# Minibinder edits against ubiquitin-like protein ATG12

The target is ubiquitin-like protein ATG12 from Neoptera.

Target sequence: MDEDTNEFSSSKFAIENKEKIEILLKATGNAPILKTKKWMVEKEKTVAAIIEFLRKLLKMESSETLFLYVNQAFAPQPDQTMKNLFDCYNTDGRLVLHYCKTQAWG

Starting binder sequence: SPKMVRYLRQIARKVKRLLRKVPNDPYARLILKFLLENAQRIAKKGSMSDSEFTDLDFIAGDIEEMIDDFNPDVRRLLKQVFTLLGQALRVASQ

Co-folded model of the target and the binder:
């Protein structure tokens, strides 16, 4: 069991040797999350995938909108990949994304 | 998969214990509650969708990043949950 656990952990990295991008995910506005979170995310994940995960995590109603921003500057299109955003907007090897539950820039 | 369901039920049990041990950490509680809901739903269905796989993979990363924030008893449980998540995801991907 212990070797299976270690082998699985090693196998996960070896089997899933997909290129991943470091993302810093920050809550802004009145969002309830209190810590900046470092994520290692597959480069092909889209903005839409990130938004869907966060909507589920935050238990958002279907009528509510989650806003996701690159560096508090602009809202990327849902079909853009983490690779596309990283290539254009990373800072020191990290892509900083902010989210909030209200349109904060009103 | 019977193995996946067994792993998910073990995860649910350990997460319930964790929720009693981290009453004053809002983010840890948010992630743990989300994990519990997913583990119970998937175990009841007996199958895991691609979306649910992605959600659990995100959760596993969050758990790994938070492990060192806690006392040894909580840390041990979090490590067990992380290991079980890896096992469940591996079985689900086969």
């Amino acid at each position: 069991m212990d070797e299976d656990t270690n082998e699985f952990s090693s196998s996960k990295f070896a089997i899933e040797n997909k290129e991943k991008i470091e993302i810093l995910l920050k809550a802004t506005g009145n969002a309830p999350i209190l810590k900046t979170k470092k994520w290692m995310v597959e480069k092909e994940k889209t903005v839409a995938a990130i938004i869907e995960f966060l909507r589920k995590l935050l238990k958002m109603e279907s009528s509510e909108t989650l806003f996701l921003y690159v560096n508090q500057a602009f809202a990327p299109q849902p079909d853009q990949t983490m690779k596309n955003l990283f290539d254009c907007y990373n800072t020191d090897g990290r892509l900083v994304l902010h989210y909030c539950k209200t349109q904060a820039w009103g | 998969s019977p193995k996946m369901v067994r792993y998910l039920r073990q995860i649910a049990r350990k997460v319930k214990r964790l929720l009693r041990k981290v009453p004053n950490d809002p983010y840890a509680r948010l992630i743990l509650k989300f994990l519990l809901e997913n583990a119970q739903r998937i175990a009841k269905k007996g199958s895991m969708s691609d979306s649910e796989f992605t959600d659990l993979d995100f959760i596993a990363g969050d758990i790994e990043e938070m492990i060192d924030d806690f006392n040894p008893d909580v840390r041990r449980l979090l490590k067990q949950v992380f290991t079980l998540l890896g096992q469940a995801l591996r079985v689900a991907s086969q």

Every structure and binding effect described here is predicted by computation rather than measured.

## E37->Q + R90->Y

Applied to the starting binder, E37->Q + R90->Y is disfavored by the calculation. Binder E37, in helix 2, forms a salt bridge with target K59 that neutral glutamine cannot keep, while R90, in helix 4, only grazes target I15. The lost charge pair is a plausible cause, but the mutant has no reliable modelled pose to check.

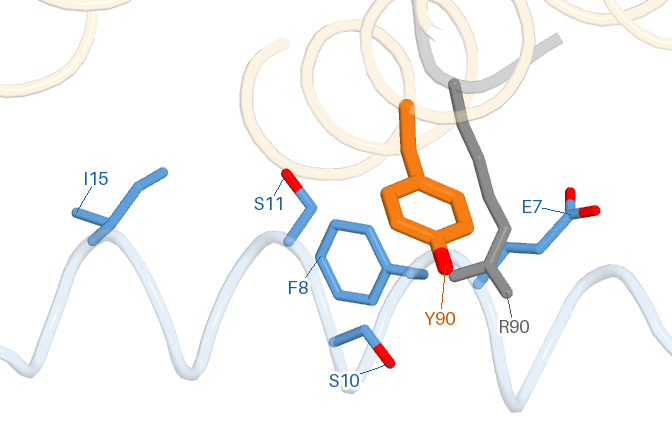
R90->Y near target F8, S11 and I15, with the old side chain gray, the new one orange and target residues blue. Throughout, dashed lines are the polar contacts of just the one model drawn; the text counts only contacts that most of the models share.

## L30->V + D55->H

The calculation strongly disfavors L30->V + D55->H. Binder L30 rests against target L57, and D55, in helix 3, lies against target F53 and forms a salt bridge with K56. Valine has less reach and histidine lacks the negative charge, so either could explain why the mutant cannot be placed with confidence.

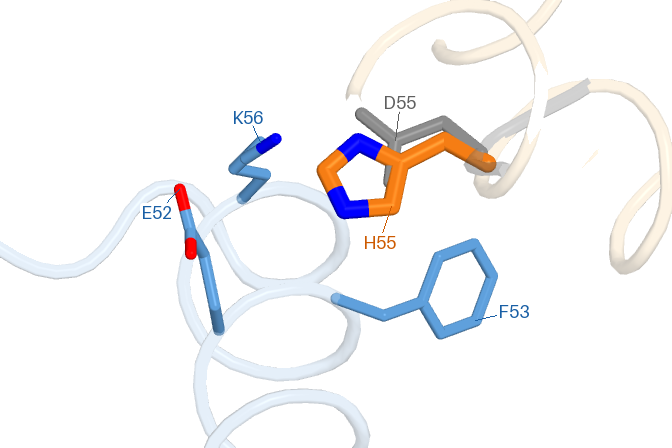
D55->H, overlaid on the earlier design's pose, beside target E52, F53 and K56.

## P26->F + D69->W

P26->F + D69->W is heavily disfavored. Binder P26 has no consistent target contact in the current lead, whereas D69 pairs with target K35. Tryptophan gives up that salt bridge, and replacing proline may disturb the start of helix 2. The mutant's placement is too uncertain to separate these effects.

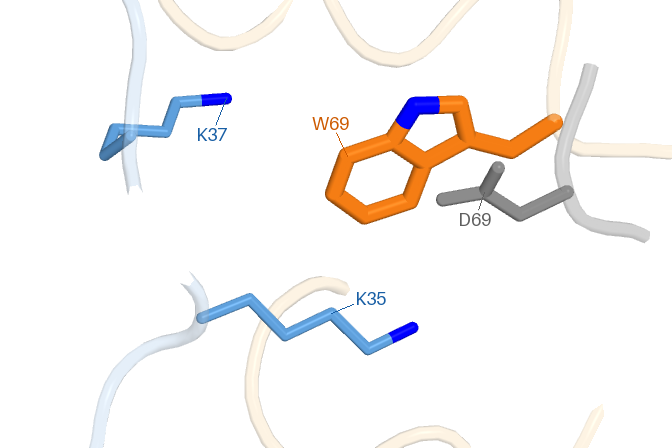
D69->W with target K35 and K37.

## F34->Q + D57->E

The mutant F34->Q + D57->E is disfavored by a wide margin. Binder F34 sits against F53, K56 and L57 on the target's helix, a largely nonpolar patch that glutamine probably suits poorly. Binder D57 is close to the similarly charged target E42, and glutamate retains that charge. No dependable pose emerges.

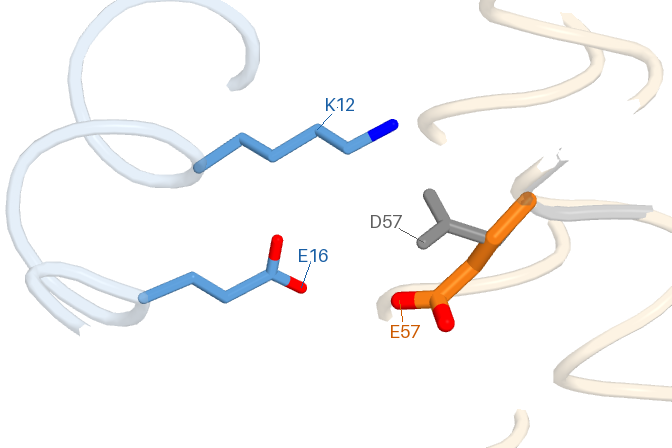
D57->E, overlaid on the earlier design's pose, with target K12 and E16.

## T54->W

T54->W is neither favored nor disfavored, so the starting design remains the current lead. The binder's threonine hydrogen-bonds to target K45, while tryptophan leans on target K45 and F53. The binder shifts, and its D55, F58 and I59 lose packing against target K56, I50 and F53, respectively. Gains and losses appear to cancel.

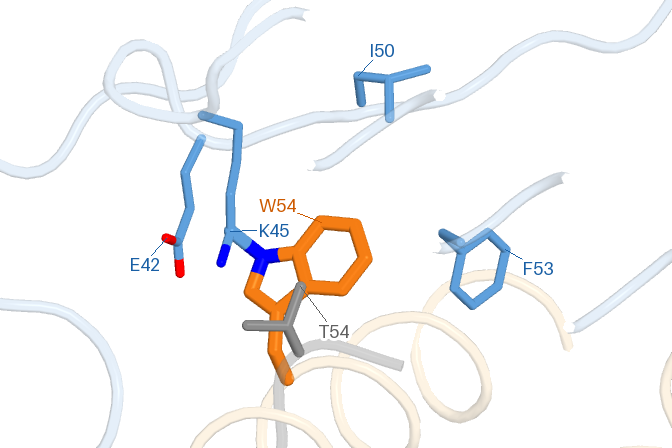
T54->W among target E42, K45, I50 and F53.

## F34->Y

On its own, F34->Y is strongly disfavored by the calculation. The edit adds just a hydroxyl to the ring that meets target F53, K56 and L57, yet the complex is no longer modelled reliably. As glutamine also fares badly here, albeit in a double mutant, the site seems to want a fully nonpolar side chain.

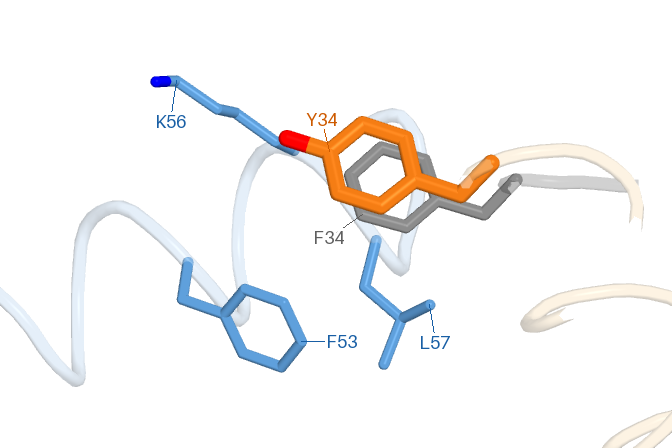
F34->Y beside target F53, K56 and L57.

## D57->E + D62->L

The calculation strongly favors D57->E + D62->L, which becomes the current lead. Binder E57, one methylene longer than aspartate, forms salt bridges with target K18 and K45, although target E42 and E44 are close. At binder position 62, a hydrogen bond to target W39 gives way to nonpolar contact with W39 and F53, plausibly a better match for those rings.

The pose also shifts. Binder F58 gains a backbone hydrogen bond with target W39, binder E64 pairs with target K20 and touches M40, and binder D55 loses packing against target K56. Neither edit can take sole credit.

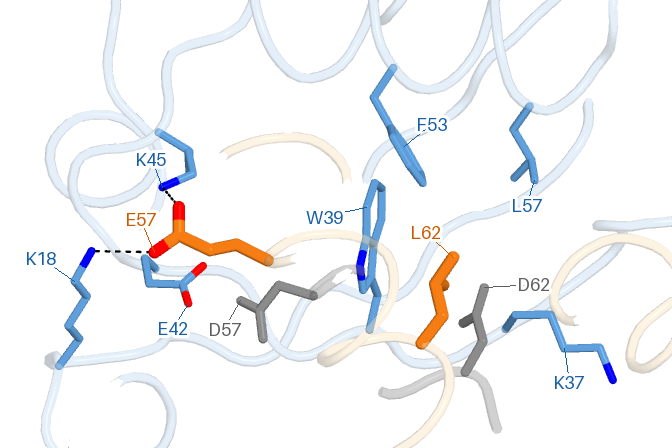
D57->E + D62->L with target K18, W39, E42, K45 and F53.

## F58->V + E64->H

Against the current lead, F58->V + E64->H is sharply disfavored. Binder F58 nestles among target W39, V41, K45, A49, I50 and F53, of which valine reaches only W39 and F53. Histidine at binder position 64 loses both the salt bridge to target K20 and the contact with M40. An underfilled pocket and a missing charge pair may both contribute.

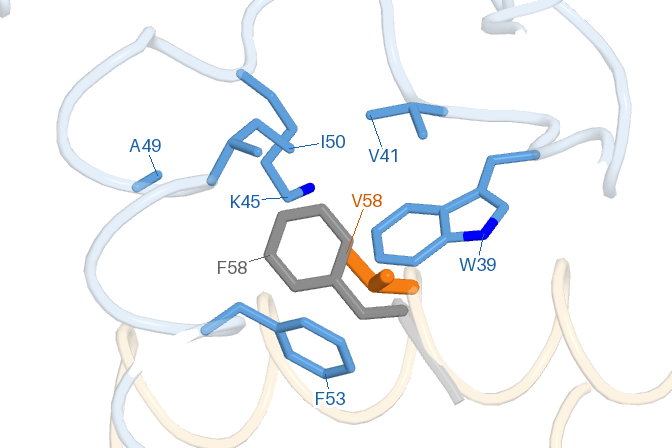
F58->V among target W39, V41, K45, A49, I50 and F53.

## E57->Y

E57->Y is strongly disfavored. Tyrosine hydrogen-bonds to target E42 but cannot replace the salt bridges to target K18 and K45. The binder moves, and its F58 loses both its packing and its hydrogen bond with target W39. Reaching the lysines seems to matter more than relieving repulsion from the nearby acids.

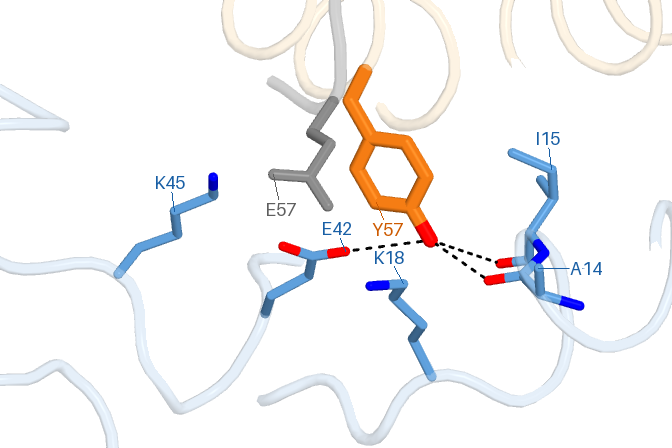
E57->Y with target K18, E42 and K45.

## L30->Q + F58->R

The calculation heavily disfavors L30->Q + F58->R. In the current lead, binder L30 touches target I33 and L57, and binder F58 fills the pocket lined by target W39, V41 and F53. The edits put polar or charged groups at both greasy sites, which likely explains the lack of a credible pose.

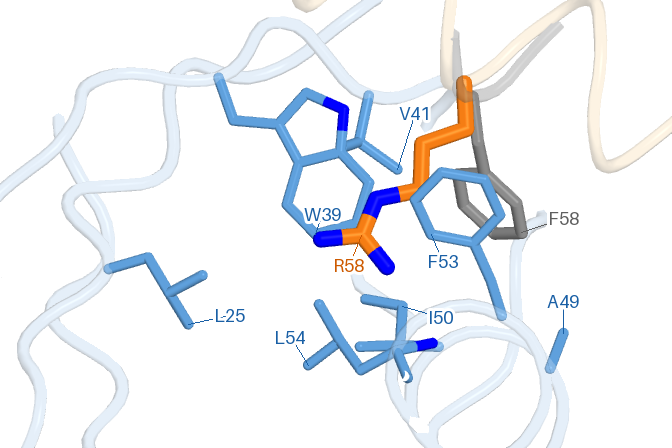
F58->R, overlaid on the earlier design's pose, among target W39, V41, I50 and F53.

## G61->V

G61->V is disfavored by the calculation. Binder G61 lightly brushes W39 and M40 on a target strand. Valine makes fuller contact with W39, but the pose changes, and binder L30, I31 and E57 lose packing against target I33, L57 and E42, respectively. Having no side chain here may let helix 3 sit closer to the strand.

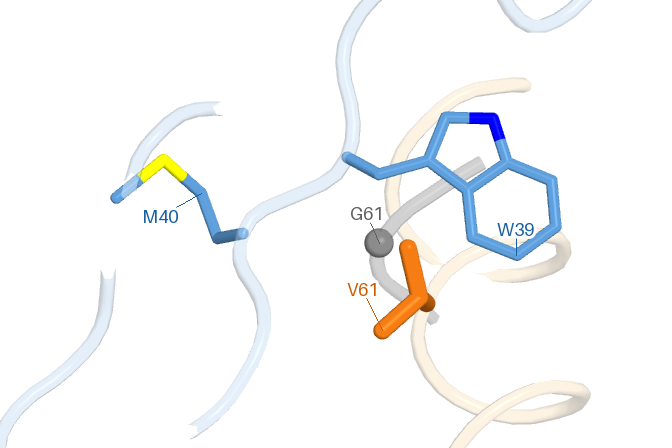
G61->V beside target W39 and M40.

## E57->D + A60->L

The pair E57->D + A60->L is disfavored. In a shifted pose, the shorter aspartate keeps the salt bridge to target K45 but loses the one to K18, while staying near target E42. Binder position 60 makes no lasting target contact as either residue. Reduced reach at 57 is the likelier cause, though leucine could affect the binder's own fold.

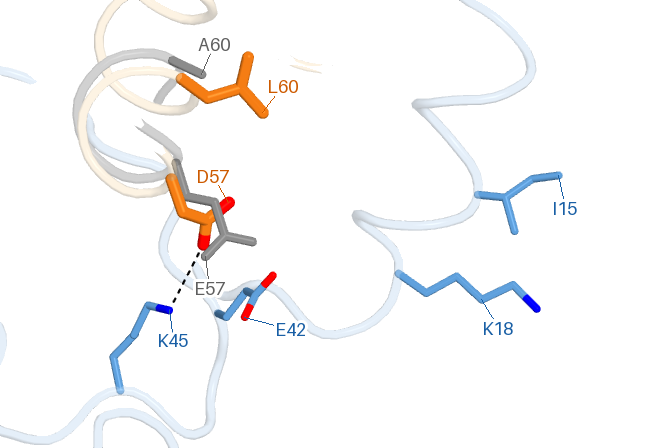
E57->D + A60->L with target I15, K18, E42 and K45.

## D50->R + L85->I

D50->R + L85->I is favored by the calculation and becomes the current lead. Neither binder position, 50 in helix 3 or 85 in helix 4, engages the target consistently before or after. Elsewhere, binder E57 stops pressing against target E42. The contacts do not clearly explain the gain.

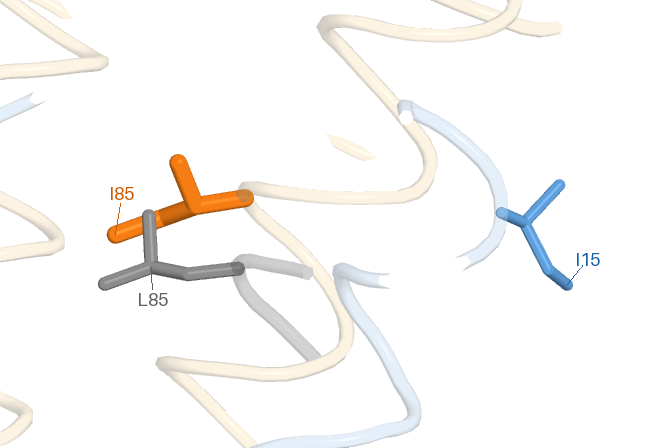
L85->I with target I15.

## Y27->D

The calculation favors Y27->D, and the edit joins the current lead. Binder Y27, in helix 2, lies against target L34 and K37. Aspartate keeps both contacts and adds a hydrogen bond to the backbone of target L34. That bond, and perhaps a negative charge beside the target's lysines, apparently outweighs lost packing of binder I31 with target L57 and binder T54 with target K45.

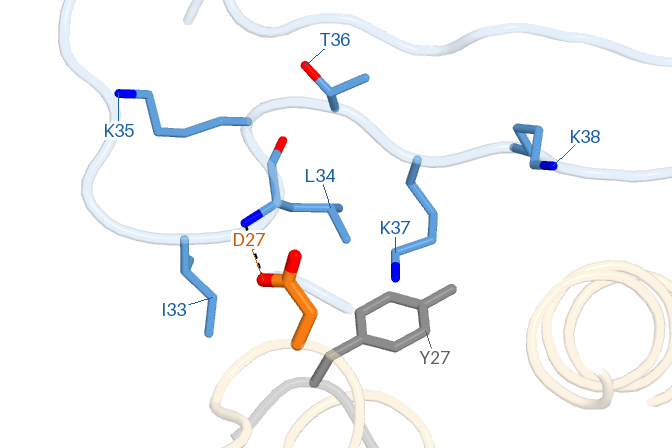
Y27->D beside target I33, L34, K35 and K37.

## I31->P + E65->D

With I31->P + E65->D, the design is disfavored. Binder position 31 only skims target K37 and L57 either way. Shortening binder E65 trades its salt bridge with target K38 for hydrogen bonds to the backbone of target W39 and M40. That trade could cost something, but proline is also suspect, since it tends to distort a helix from within.

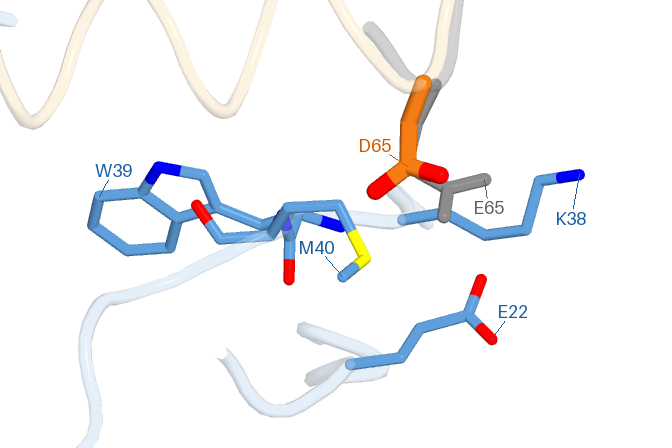
E65->D with target E22, K38, W39 and M40.

## P26->Y + G61->I

P26->Y + G61->I is disfavored by a large margin. In the current lead, binder P26 touches target I33, and the backbones of binder G61 and target M40 share a hydrogen bond. Both interactions disappear as the binder shifts, along with the salt bridge from its E57 to target K18. As with valine, bulk at 61 may obstruct a close approach, though tyrosine may share the blame.

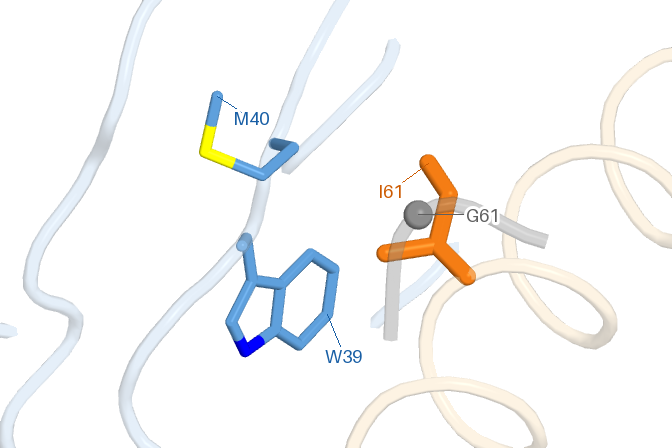
G61->I beside target W39 and M40.

## R50->A + E65->G

The calculation is essentially indifferent to R50->A + E65->G, and the current lead stays unchanged. Binder position 50 still has no stable target partner. Glycine gives up the packing of binder E65 along target K38, W39 and M40 and its salt bridge with K38. Less repulsion from target E22 and a new salt bridge between binder D27 and target K37 may compensate.

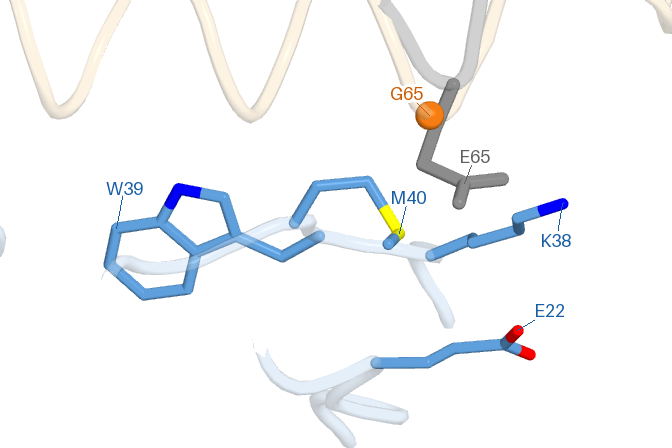
E65->G with target E22, K38, W39 and M40.

## F58->R + E65->W

F58->R + E65->W is strongly disfavored. Arginine again brings charge to the nonpolar pocket that binder F58 occupies, and tryptophan replaces the acid paired with target K38. No trustworthy pose results. The earlier arginine mutant points toward position 58, but crowding at 65 cannot be excluded.

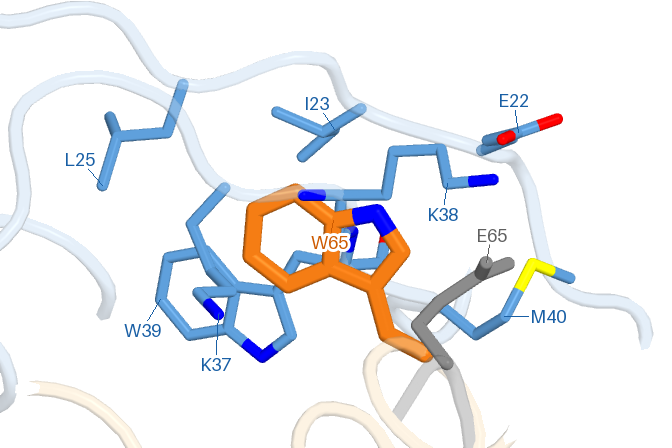
E65->W, overlaid on the earlier design's pose, near target E22, K38, W39 and M40.

## L62->S

The single edit L62->S is heavily disfavored by the calculation. Binder L62 spans target W39 and F53, whereas serine reaches only W39. Binder F58 also loses its backbone hydrogen bond with target W39, and binder P26 parts from target I33. Together with the earlier gain in the mutant that replaces aspartate here, this suggests a need for nonpolar bulk.

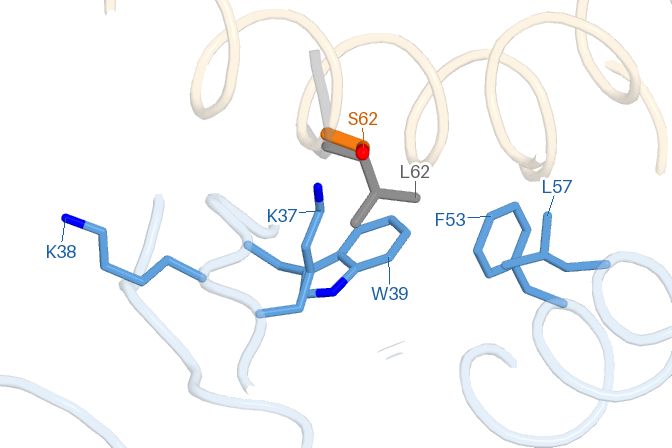
L62->S among target K37, W39, F53 and L57.

## Y27->D + D50->R + D57->E + D62->L + L85->I

The best design overall carries these five edits. The calculation strongly favors it over the start and models its interface with confidence.

Final binder sequence: SPKMVRYLRQIARKVKRLLRKVPNDPDARLILKFLLENAQRIAKKGSMSRSEFTDLEFIAGLIEEMIDDFNPDVRRLLKQVFTLIGQALRVASQ

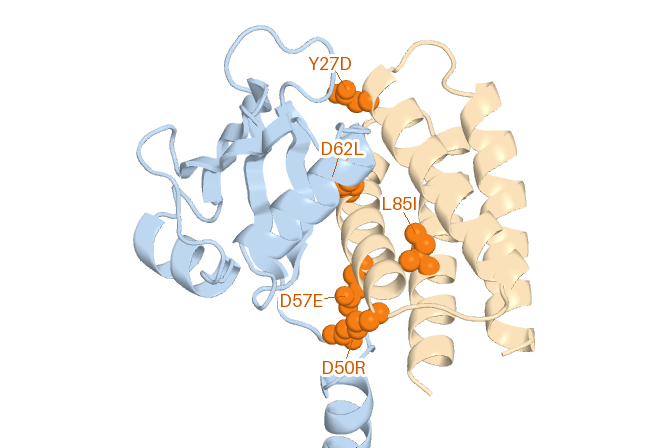
The whole final complex, with the target pale blue, the binder pale orange and side chains that differ from the start as orange spheres.

## What ATG12 wants from a binder

The predictions favor a nonpolar core supplied by binder helices 2 and 3. Phenylalanine at 58 fills the pocket around target W39, V41, I50 and F53, leucine at 62 spans target W39 and F53, and phenylalanine at 34 covers target F53, K56 and L57. Binder P26, L30 and I59 extend this surface, and glycine at 61 appears to let the backbone meet target M40.

Around that core, the favored designs set acids against the target's lysines. Glutamate at binder 57 reaches both target K18 and K45, while aspartate at 27 lies by target K37 and bonds to the L34 backbone. Binder E37, D55 and E64 pair with target K59, K56 and K20, respectively, though they are edited only in double mutants. Binder E65 appears more dispensable.

The predictions argue against polar or smaller residues in the core, even tyrosine at 34, and against branched side chains at 61. A shorter or uncharged residue at 57 and proline in the middle of helix 2 also look best avoided.